Biochemist: The target is the Thc operon regulatory protein from Cupriavidus oxalaticus: MSARTLQLGFRKSKNTTPMEYLRLLRLHGARADLQQARQGKGTVSAIALRHGFTHLSLFSREYRREFGELPSQTLRAASQDPQRG

The starting antibody Fv, numbered sequentially along each chain, is: VH: QVQLVQSGAEVKKPGSSVKVSCKASGGSFSRVLISWVRQAPGQGLEWMGGIVPYIDIANYAQKFQGRVTITADESTSTAYMELSSLRSEDTAVYYCARTDLSAILRSRSFLGGLDIWGQGTTVTVSS VL: QSALTQPASVSASPGQSITISCTGTSSDIGGFNAVSWYQQHPGKAPKLLIFDVSKRPSGVSHRFSGSKSGNTASLTISGLQAEDEADYYCSSLSDTSLGVFGTGTKVTVL

Predicted starting complex, target first:
């Protein structure tokens, strides 16, 4: 069982507040968009804003806490994936 | 043409558990919030909890915390709600319903609505 | 978390307009823009009429409109028709729950 799997299991046993749960949903929505996006200037900020994040530094910190990488790193890796069109 | 199809009616004894399934067809299962809502005979709607399948994290109403477990299996597009320690007061129709998350979480103040509902599963708890 | 307060029943004649209130607190209706309204005919699952206070899904009649002011949300049904006779529920996001339903309102078309 990975450390991420243990963290998610631990969260399931502790009910999060509605606002924390919705923030988590927005972070995952932003990640999904980053994984489908092409690299470009302002792409991270545009995706963050689309999902209701108006403070980019806070978004990046929370994103990194949740996913273990920065949003720009997700975008860069996704743009290099040969299985993408 | 997204549909949610629930498992059939159940008759249970007090103290037992029930597990209701909710299978999605015709659309994405991973970018939705699947909620469970119950309605006792002659009563109103009551939100129990929900799950976003691809993150596999549930959120529960406080009233049901500790008795309800909500899970999802993305490979079969099926969500489950298990309610334990059943009492006669748990006699109700249990609905699953979805919120489409694909484009709607633009601020912390909005969520969307339950736009697709299952047909309901009647659970009767009697001695 | 307490249920949102709705009138138990509302009635009017065909062609009239009615408004159903849904009253909560600053911790739910007053604090968020996540009010939904549902119509439920006897023996059937609820149907979404309004979400996020005032938005109408595709396929829902323009006779249904939603609004809020302070801690009270409202559903207005204009041009009342026999088919509108049903139970109506509001719901909202709250500080303690992703979903809080109202007590329900039975609409009777006279």
């Amino acid at each position: 069982m990975s450390a991420r799997t243990l963290q998610l299991g631990f969260r399931k046993s502790k009910n999060t507040t509605p606002m924390e749960y919705l923030r988590l949903l927005r972070l995952h929505g932003a990640r999904a968009d980053l994984q489908q996006a092409r690299q470009g200037k302002g792409t991270v900020s545009a995706i963050a804003l689309r999902h209701g994040f108006t403070h980019l530094s806070l978004f990046s910190r929370e994103y990194r806490r949740e996913f273990g990488e920065l949003p720009s790193q997700t975008l860069r890796a996704a743009s290099q994936d040969p299985q993408r069109g | 043409q997204v549909q949610l199809v629930q498992s059939g009616a159940e008759v249970k004894k007090p103290g037992s558990s029930v597990k209701v399934s909710c299978k999605a067809s015709g659309g994405s299962f991973s970018r939705v919030l699947i909620s469970w809502v119950r309605q006792a005979p002659g009563q109103g709607l009551e939100w129990m909890g929900g799950i976003v399948p691809y993150i596999d994290i549930a959120n529960y109403a406080q009233k049901f915390q500790g008795r309800v477990t909500i899970t999802a299996d993305e490979s079969t597009s099926t969500a489950y709600m298990e309610l334990s320690s059943l009492r006669s007061e748990d006699t109700a129709v249990y609905y699953c319903a979805r919120t489409d998350l694909s484009a709607i979480l633009r601020s912390r103040s909005f969520l969307g609505g339950l736009d697709i509902w299952g047909q309901g599963t009647t659970v009767t708890v009697s001695s | 978390q307490s249920a949102l307060t709705q009138p138990a029943s509302v009635s009017a004649s065909p062609g009239q307009s009615i408004t159903i209130s849904c009253t909560g607190t600053s911790s739910d209706i007053g604090g968020f823009n996540a009010v939904s309204w549902y119509q439920q005919h006897p023996g059937k699952a609820p149907k979404l009429l309004i979400f996020d206070v005032s938005k109408r899904p595709s396929g829902v009649s323009h006779r249904f409109s939603g609004s809020k002011s302070g801690n009270t949300a409202s559903l207005t049904i204009s041009g009342l028709q026999a088919e509108d006779e049903a139970d109506y529920y509001c719901s909202s996001l709250s500080d303690t729950s992703l979903g809080v339903f109202g007590t329900g309102t039975k609409v009777t078309v006279l």

Structural biologist: Every structure and outcome here comes from prediction rather than measurement.

Biochemist: Trial 1 is VH A58→F/VL D95→I. The alanine grazes target N15 and Y21, the aspartate target P18. Plainly, does this help or harm binding?

Structural biologist: It harms predicted binding severely. No reliable pose emerges, so contacts cannot tell us which mutation is responsible. The starting design remains the running best.

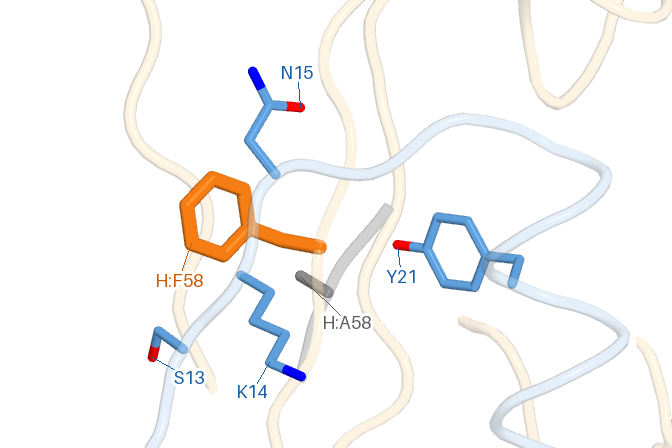
VH A58→F is shown with the old side chain gray, the new one orange, and target S13, K14, N15 and Y21 blue. These views use one predicted model apiece and draw its polar contacts as dashes; the discussion ignores those that don't recur across predictions.

Biochemist: Trial 2 is VH I51→K/VH Y54→D, in CDR-H2. The isoleucine brushes target Y21, and the tyrosine rests against target H28. Does recognition improve?

Structural biologist: No, predicted recognition worsens. VH K51 still brushes target Y21, but VH D54 makes no lasting contact. Losing the ring against histidine may contribute, as may putting a charge in place of the hydrophobic VH I51.

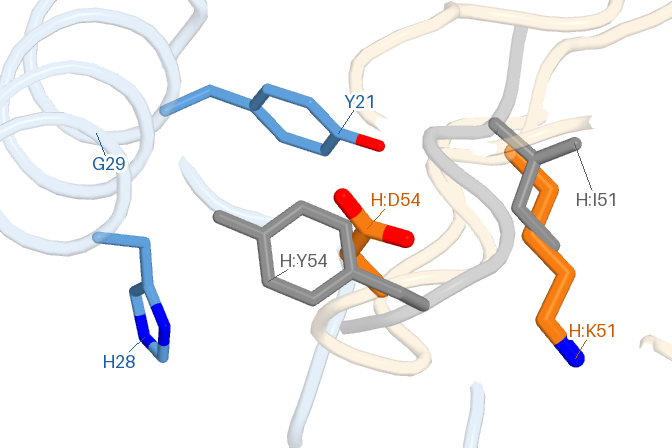
VH I51→K/VH Y54→D is shown with target Y21, H28 and G29.

Biochemist: Trial 3 is VH I55→R/VL S97→D. The isoleucine lies against target H28, while the serine skims target P18. How does this compare with the running best?

Structural biologist: It is predicted to bind far worse, with no trustworthy pose. These sites may tolerate charge poorly, but the two effects cannot be separated.

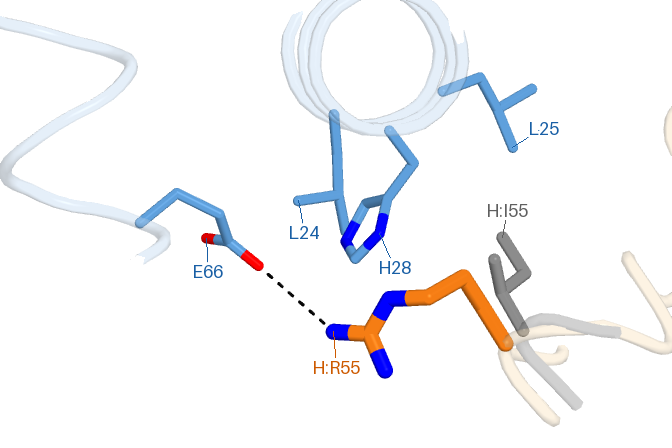
VH I55→R is shown with target L24, L25, H28 and E66.

Biochemist: Trial 4, VL T96→F/VL S97→Y, replaces two CDR-L3 residues that just reach target P18. Would it bind better or worse?

Structural biologist: Much worse, by prediction, and its placement is uncertain. Two aromatic rings might crowd a space that accommodates small polar side chains.

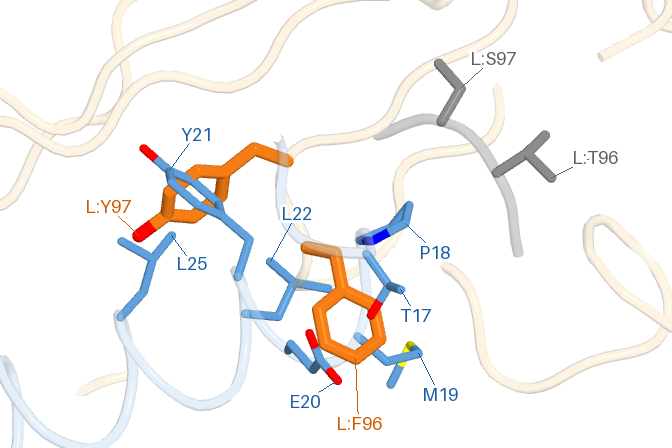
VL T96→F/VL S97→Y is laid onto the earlier pose, with target residues including T17, P18 and M19.

Biochemist: Trial 5 is VH Y54→V/VL L98→I. The tyrosine contacts target H28, and the leucine nestles against target P18, Y21 and L22. Stronger or weaker?

Structural biologist: Weaker in the prediction, without a dependable pose. Both replacements are hydrophobic but branch near the backbone, so shape may matter here. Neither is tested alone.

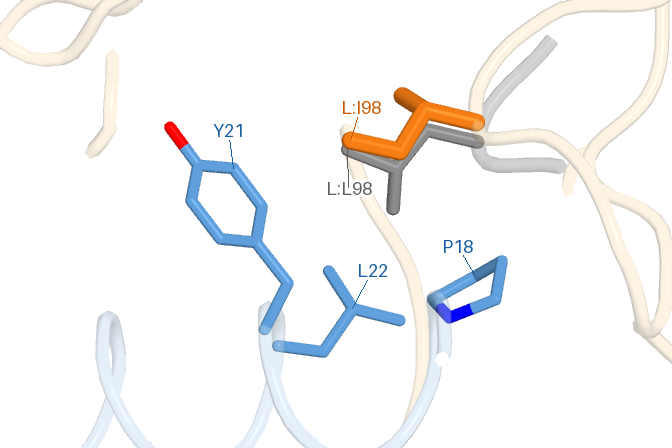
VL L98→I is shown with target P18, Y21 and L22.

Biochemist: Trial 6, still on the starting design, is VL G31→R/VL L93→F. The glycine has no consistent contact, and the leucine meets target L22. Does this help or harm?

Structural biologist: It helps predicted binding, and both mutations carry forward. VL F93 lies against target P18 and M19, while VL R31 has no stable partner. VH V52 gains packing against target Y21, and VL L98 loses target L22. The broad ring plausibly covers this hydrophobic helix surface better, though the arginine could contribute indirectly.

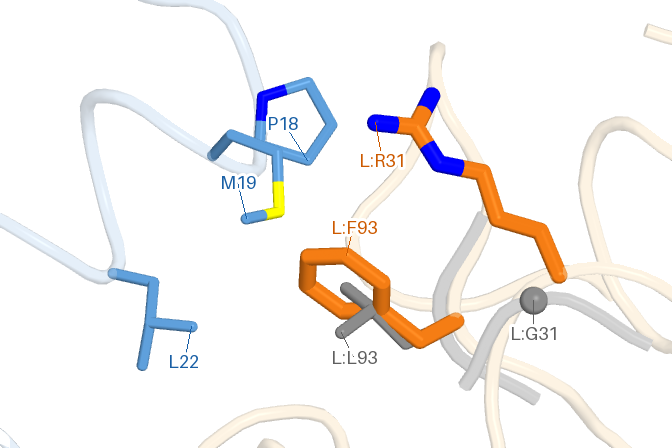
VL G31→R/VL L93→F is shown with target P18, M19 and L22.

Biochemist: Trial 7 is VH R31→I/VL D95→A. This CDR-H1 arginine brushes target G29 and A32, and the aspartate grazes target P18. Does recognition improve?

Structural biologist: No, predicted recognition worsens sharply, leaving no reliable pose. Such faint contacts do not explain that. Both trials replacing VL D95 fare very badly, so it may support its loop, but each includes another mutation.

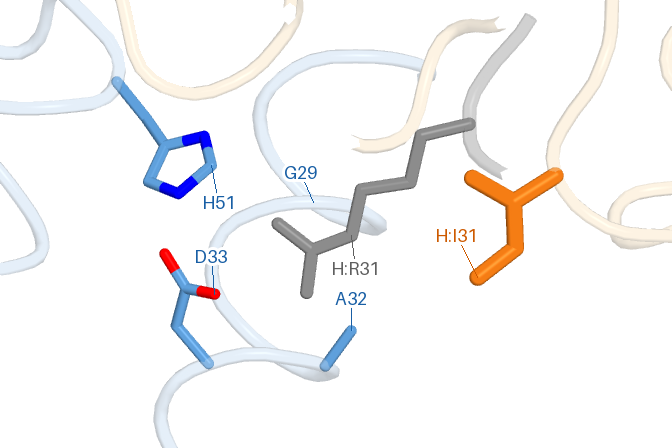
VH R31→I is shown with target G29, A32, D33 and H51.

Biochemist: Trial 8 is VH S28→T/VH A58→Y. The serine makes no persistent contact, and the alanine just reaches target N15 and Y21. How does it compare with the running best?

Structural biologist: It is predicted to bind better and becomes the running best. The pose shifts, with VH Y58 lying along target S13, K14 and N15 and forming backbone-to-backbone hydrogen bonds with target K14 and T16. VH D56 gains a backbone bond to target K14 and a salt bridge to target R11, while VH V52 and I57 lose their backbone bonds to target Y21.

The ring may help settle CDR-H2 alongside the target loop. VH T28 finds no steady partner, but its effect is not isolated. The similar phenylalanine fares badly in trial 1, perhaps because VL D95→I accompanies it.

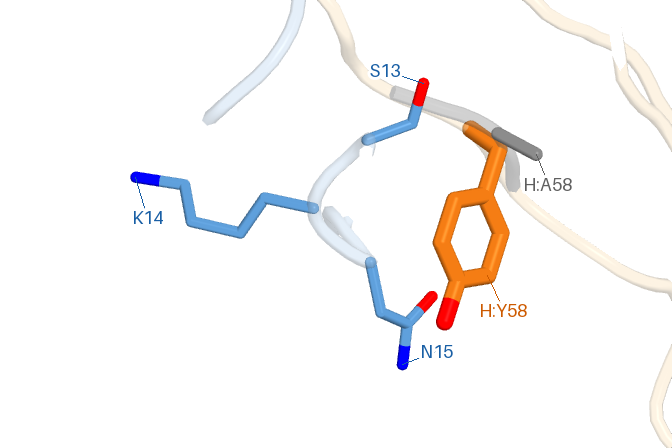
VH A58→Y is shown with target S13, K14 and N15, the old binder laid onto the new pose.

Biochemist: Trial 9, VH D56→Q/VH Y58→W, replaces the aspartate bridging to target R11 and the tyrosine along that loop. Would it bind better or worse?

Structural biologist: Neither; predicted binding is about the same, so the running best stands. VH Q56 only skims target R11 and K12. VH W58 covers target K12, S13 and K14 and keeps the backbone bond to target T16. The salt bridge seems dispensable, unless tryptophan compensates for it.

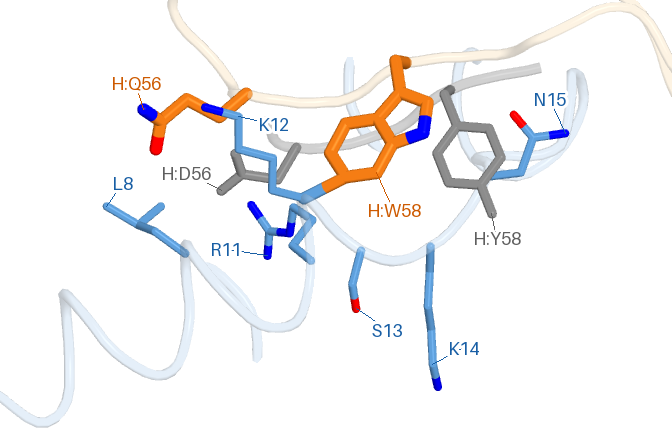
VH D56→Q/VH Y58→W is shown with target residues including R11, K12, S13 and K14.

Biochemist: Trial 10 is VH Y58→H/VH L105→K. The tyrosine lines target S13 through N15, and the CDR-H3 leucine contacts target L25, H28 and G29. Stronger or weaker?

Structural biologist: About on par in predicted strength, and neither mutation is kept. VH H58 retains the backbone pairing and adds hydrogen bonding to target S13, while VH K105 has no lasting contact. Either the leucine's packing is expendable or gains at the loop offset its loss.

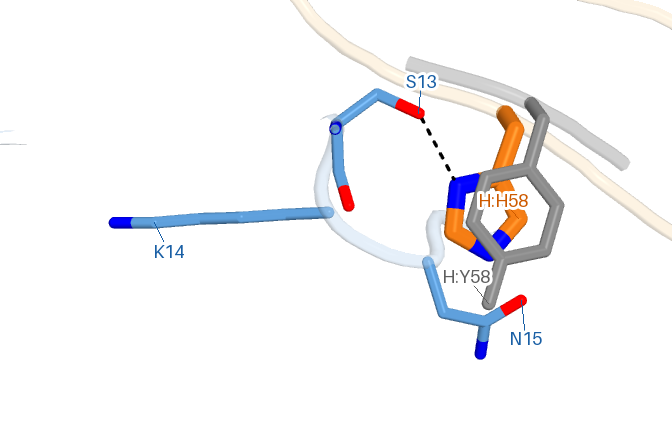
VH Y58→H is shown with target S13, K14 and N15.

Biochemist: Trial 11, VH Y58→P/VH L105→A, changes those same residues on the target's loop and helix. Does it help or harm?

Structural biologist: It harms predicted binding. The pose moves, leaving VH P58 grazing target N15 and Y21, and VH A105 grazing target R50 and H51. The backbone bonds from VH 56 and 58 disappear. Proline lacks both an aromatic ring and a backbone NH donor, which plausibly undoes the pairing, though shortening the leucine may also cost something.

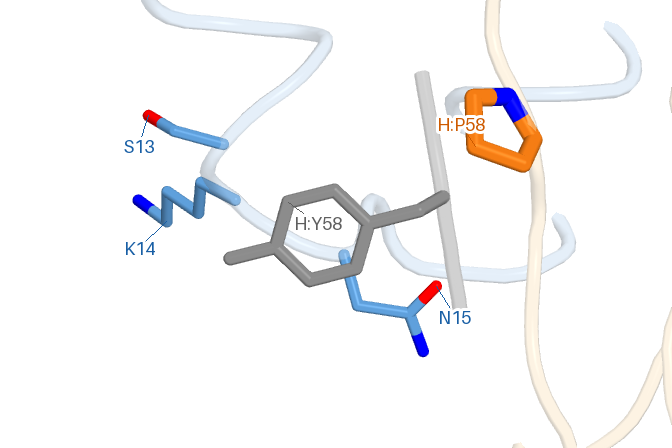
VH Y58→P is shown with target S13, K14 and N15.

Biochemist: Trial 12 is VH L101→W/VL F32→R. The leucine sits against target L25, the phenylalanine against target M19 and L22. Does recognition improve?

Structural biologist: No, predicted recognition is far worse. In an altered pose, VH W101 contacts target L25 and H28, but VL R32 hardly reaches target M19. A charged side chain probably suits that hydrophobic patch poorly, and tryptophan's bulk may also displace the binder.

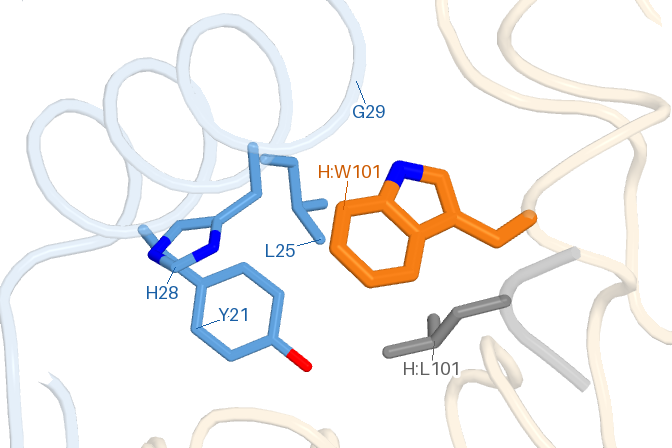
VH L101→W is shown with target Y21, L25, H28 and G29.

Biochemist: Trial 13 is VH Y58→P/VH R108→G. The tyrosine pairs with target K14 and T16, and the arginine leans on target H51 and G52. Better or worse than the running best?

Structural biologist: Worse, as modelled. The binder shifts, VH P58 again loses the backbone pairing, and VH G108 only brushes target R26. The repeated loss points toward proline at VH 58, although neither trial isolates it.

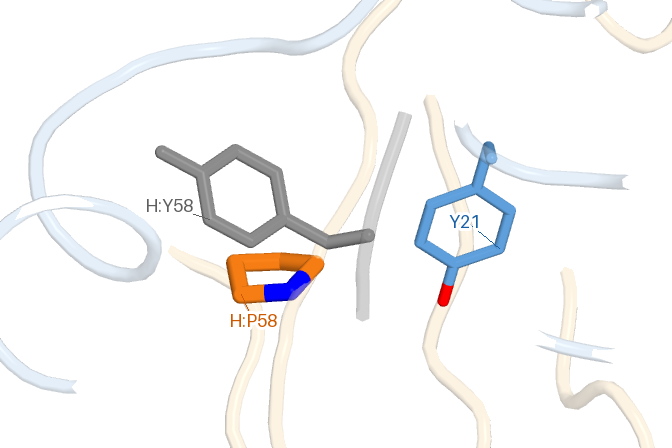
VH Y58→P is shown with target Y21, the old binder laid onto the new pose.

Biochemist: Trial 14 is VH Y54→M/VH N59→P. This tyrosine now only skims target L25 and H28, while the asparagine hydrogen-bonds to the backbone of target T16. Would it bind better or worse?

Structural biologist: Far worse, by prediction. VH M54 meets target H28 and VH P59 meets target Y21, but the pose changes. The asparagine's hydrogen bond is gone, as is the backbone bond between VH D56 and target K14. Added packing apparently cannot replace that polar network.

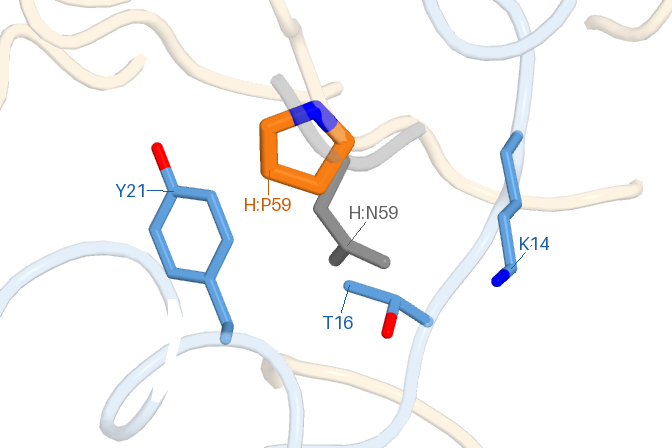
VH N59→P is shown with target K14, T16 and Y21, the old binder laid onto the new pose.

Biochemist: Trial 15 is VH I104→V/VH R108→P. The isoleucine contacts target L25, the arginine target H51 and G52. Stronger or weaker?

Structural biologist: Stronger in the prediction, and both mutations are kept. VH P108 fits against target R26 and H51, while VH V104 only grazes target L25, and VH D56 loses its salt bridge to target R11. Proline may stiffen CDR-H3, and removing a positive charge near target R26 could help, but the valine's share is unknown.

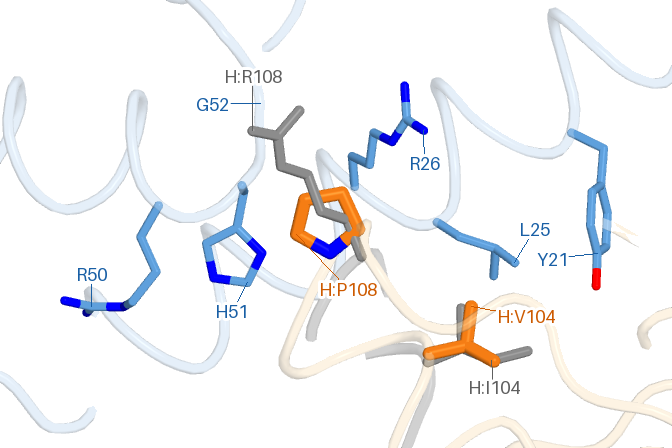
VH I104→V/VH R108→P is shown with target residues including L25, R26, H51 and G52.

Biochemist: Which design is best overall?

Structural biologist: The one carrying VH S28→T/VH A58→Y/VH I104→V/VH R108→P/VL G31→R/VL L93→F. It has a confidently modelled interface and is predicted to bind far better than the start: VH: QVQLVQSGAEVKKPGSSVKVSCKASGGTFSRVLISWVRQAPGQGLEWMGGIVPYIDIYNYAQKFQGRVTITADESTSTAYMELSSLRSEDTAVYYCARTDLSAVLRSPSFLGGLDIWGQGTTVTVSS VL: QSALTQPASVSASPGQSITISCTGTSSDIGRFNAVSWYQQHPGKAPKLLIFDVSKRPSGVSHRFSGSKSGNTASLTISGLQAEDEADYYCSSFSDTSLGVFGTGTKVTVL

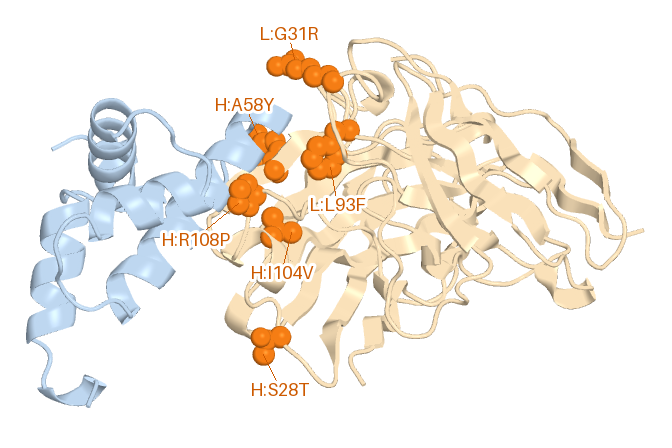
The final complex shows the target pale blue, the binder pale orange, and side chains differing from the start as orange spheres.

Biochemist: What does this target want from a binder?

Structural biologist: The predictions favor CDR-H2 pairing with the backbone of target K14 and T16. That goes with an aromatic residue at VH 58, where variants with tryptophan or histidine match tyrosine, and a hydrogen-bonding asparagine at VH 59.

They also favor hydrophobic cover for the target helix. In the final model, VL F32, F93 and L98 share target P18, M19, Y21 and L22, and VL R31 reaches target M19. VH V52 and I57 meet target Y21, VH I55, L101 and L105 cover target L25 and H28, and the compact VH P108 sits against target R26 and H51.

They disfavor proline at VH 58 or 59, charge at VH 55 or VL 32, bulky rings at VL 96 and 97, and replacing VH Y54 or VL D95. These warnings all come from paired mutations, so blaming any single position remains an inference.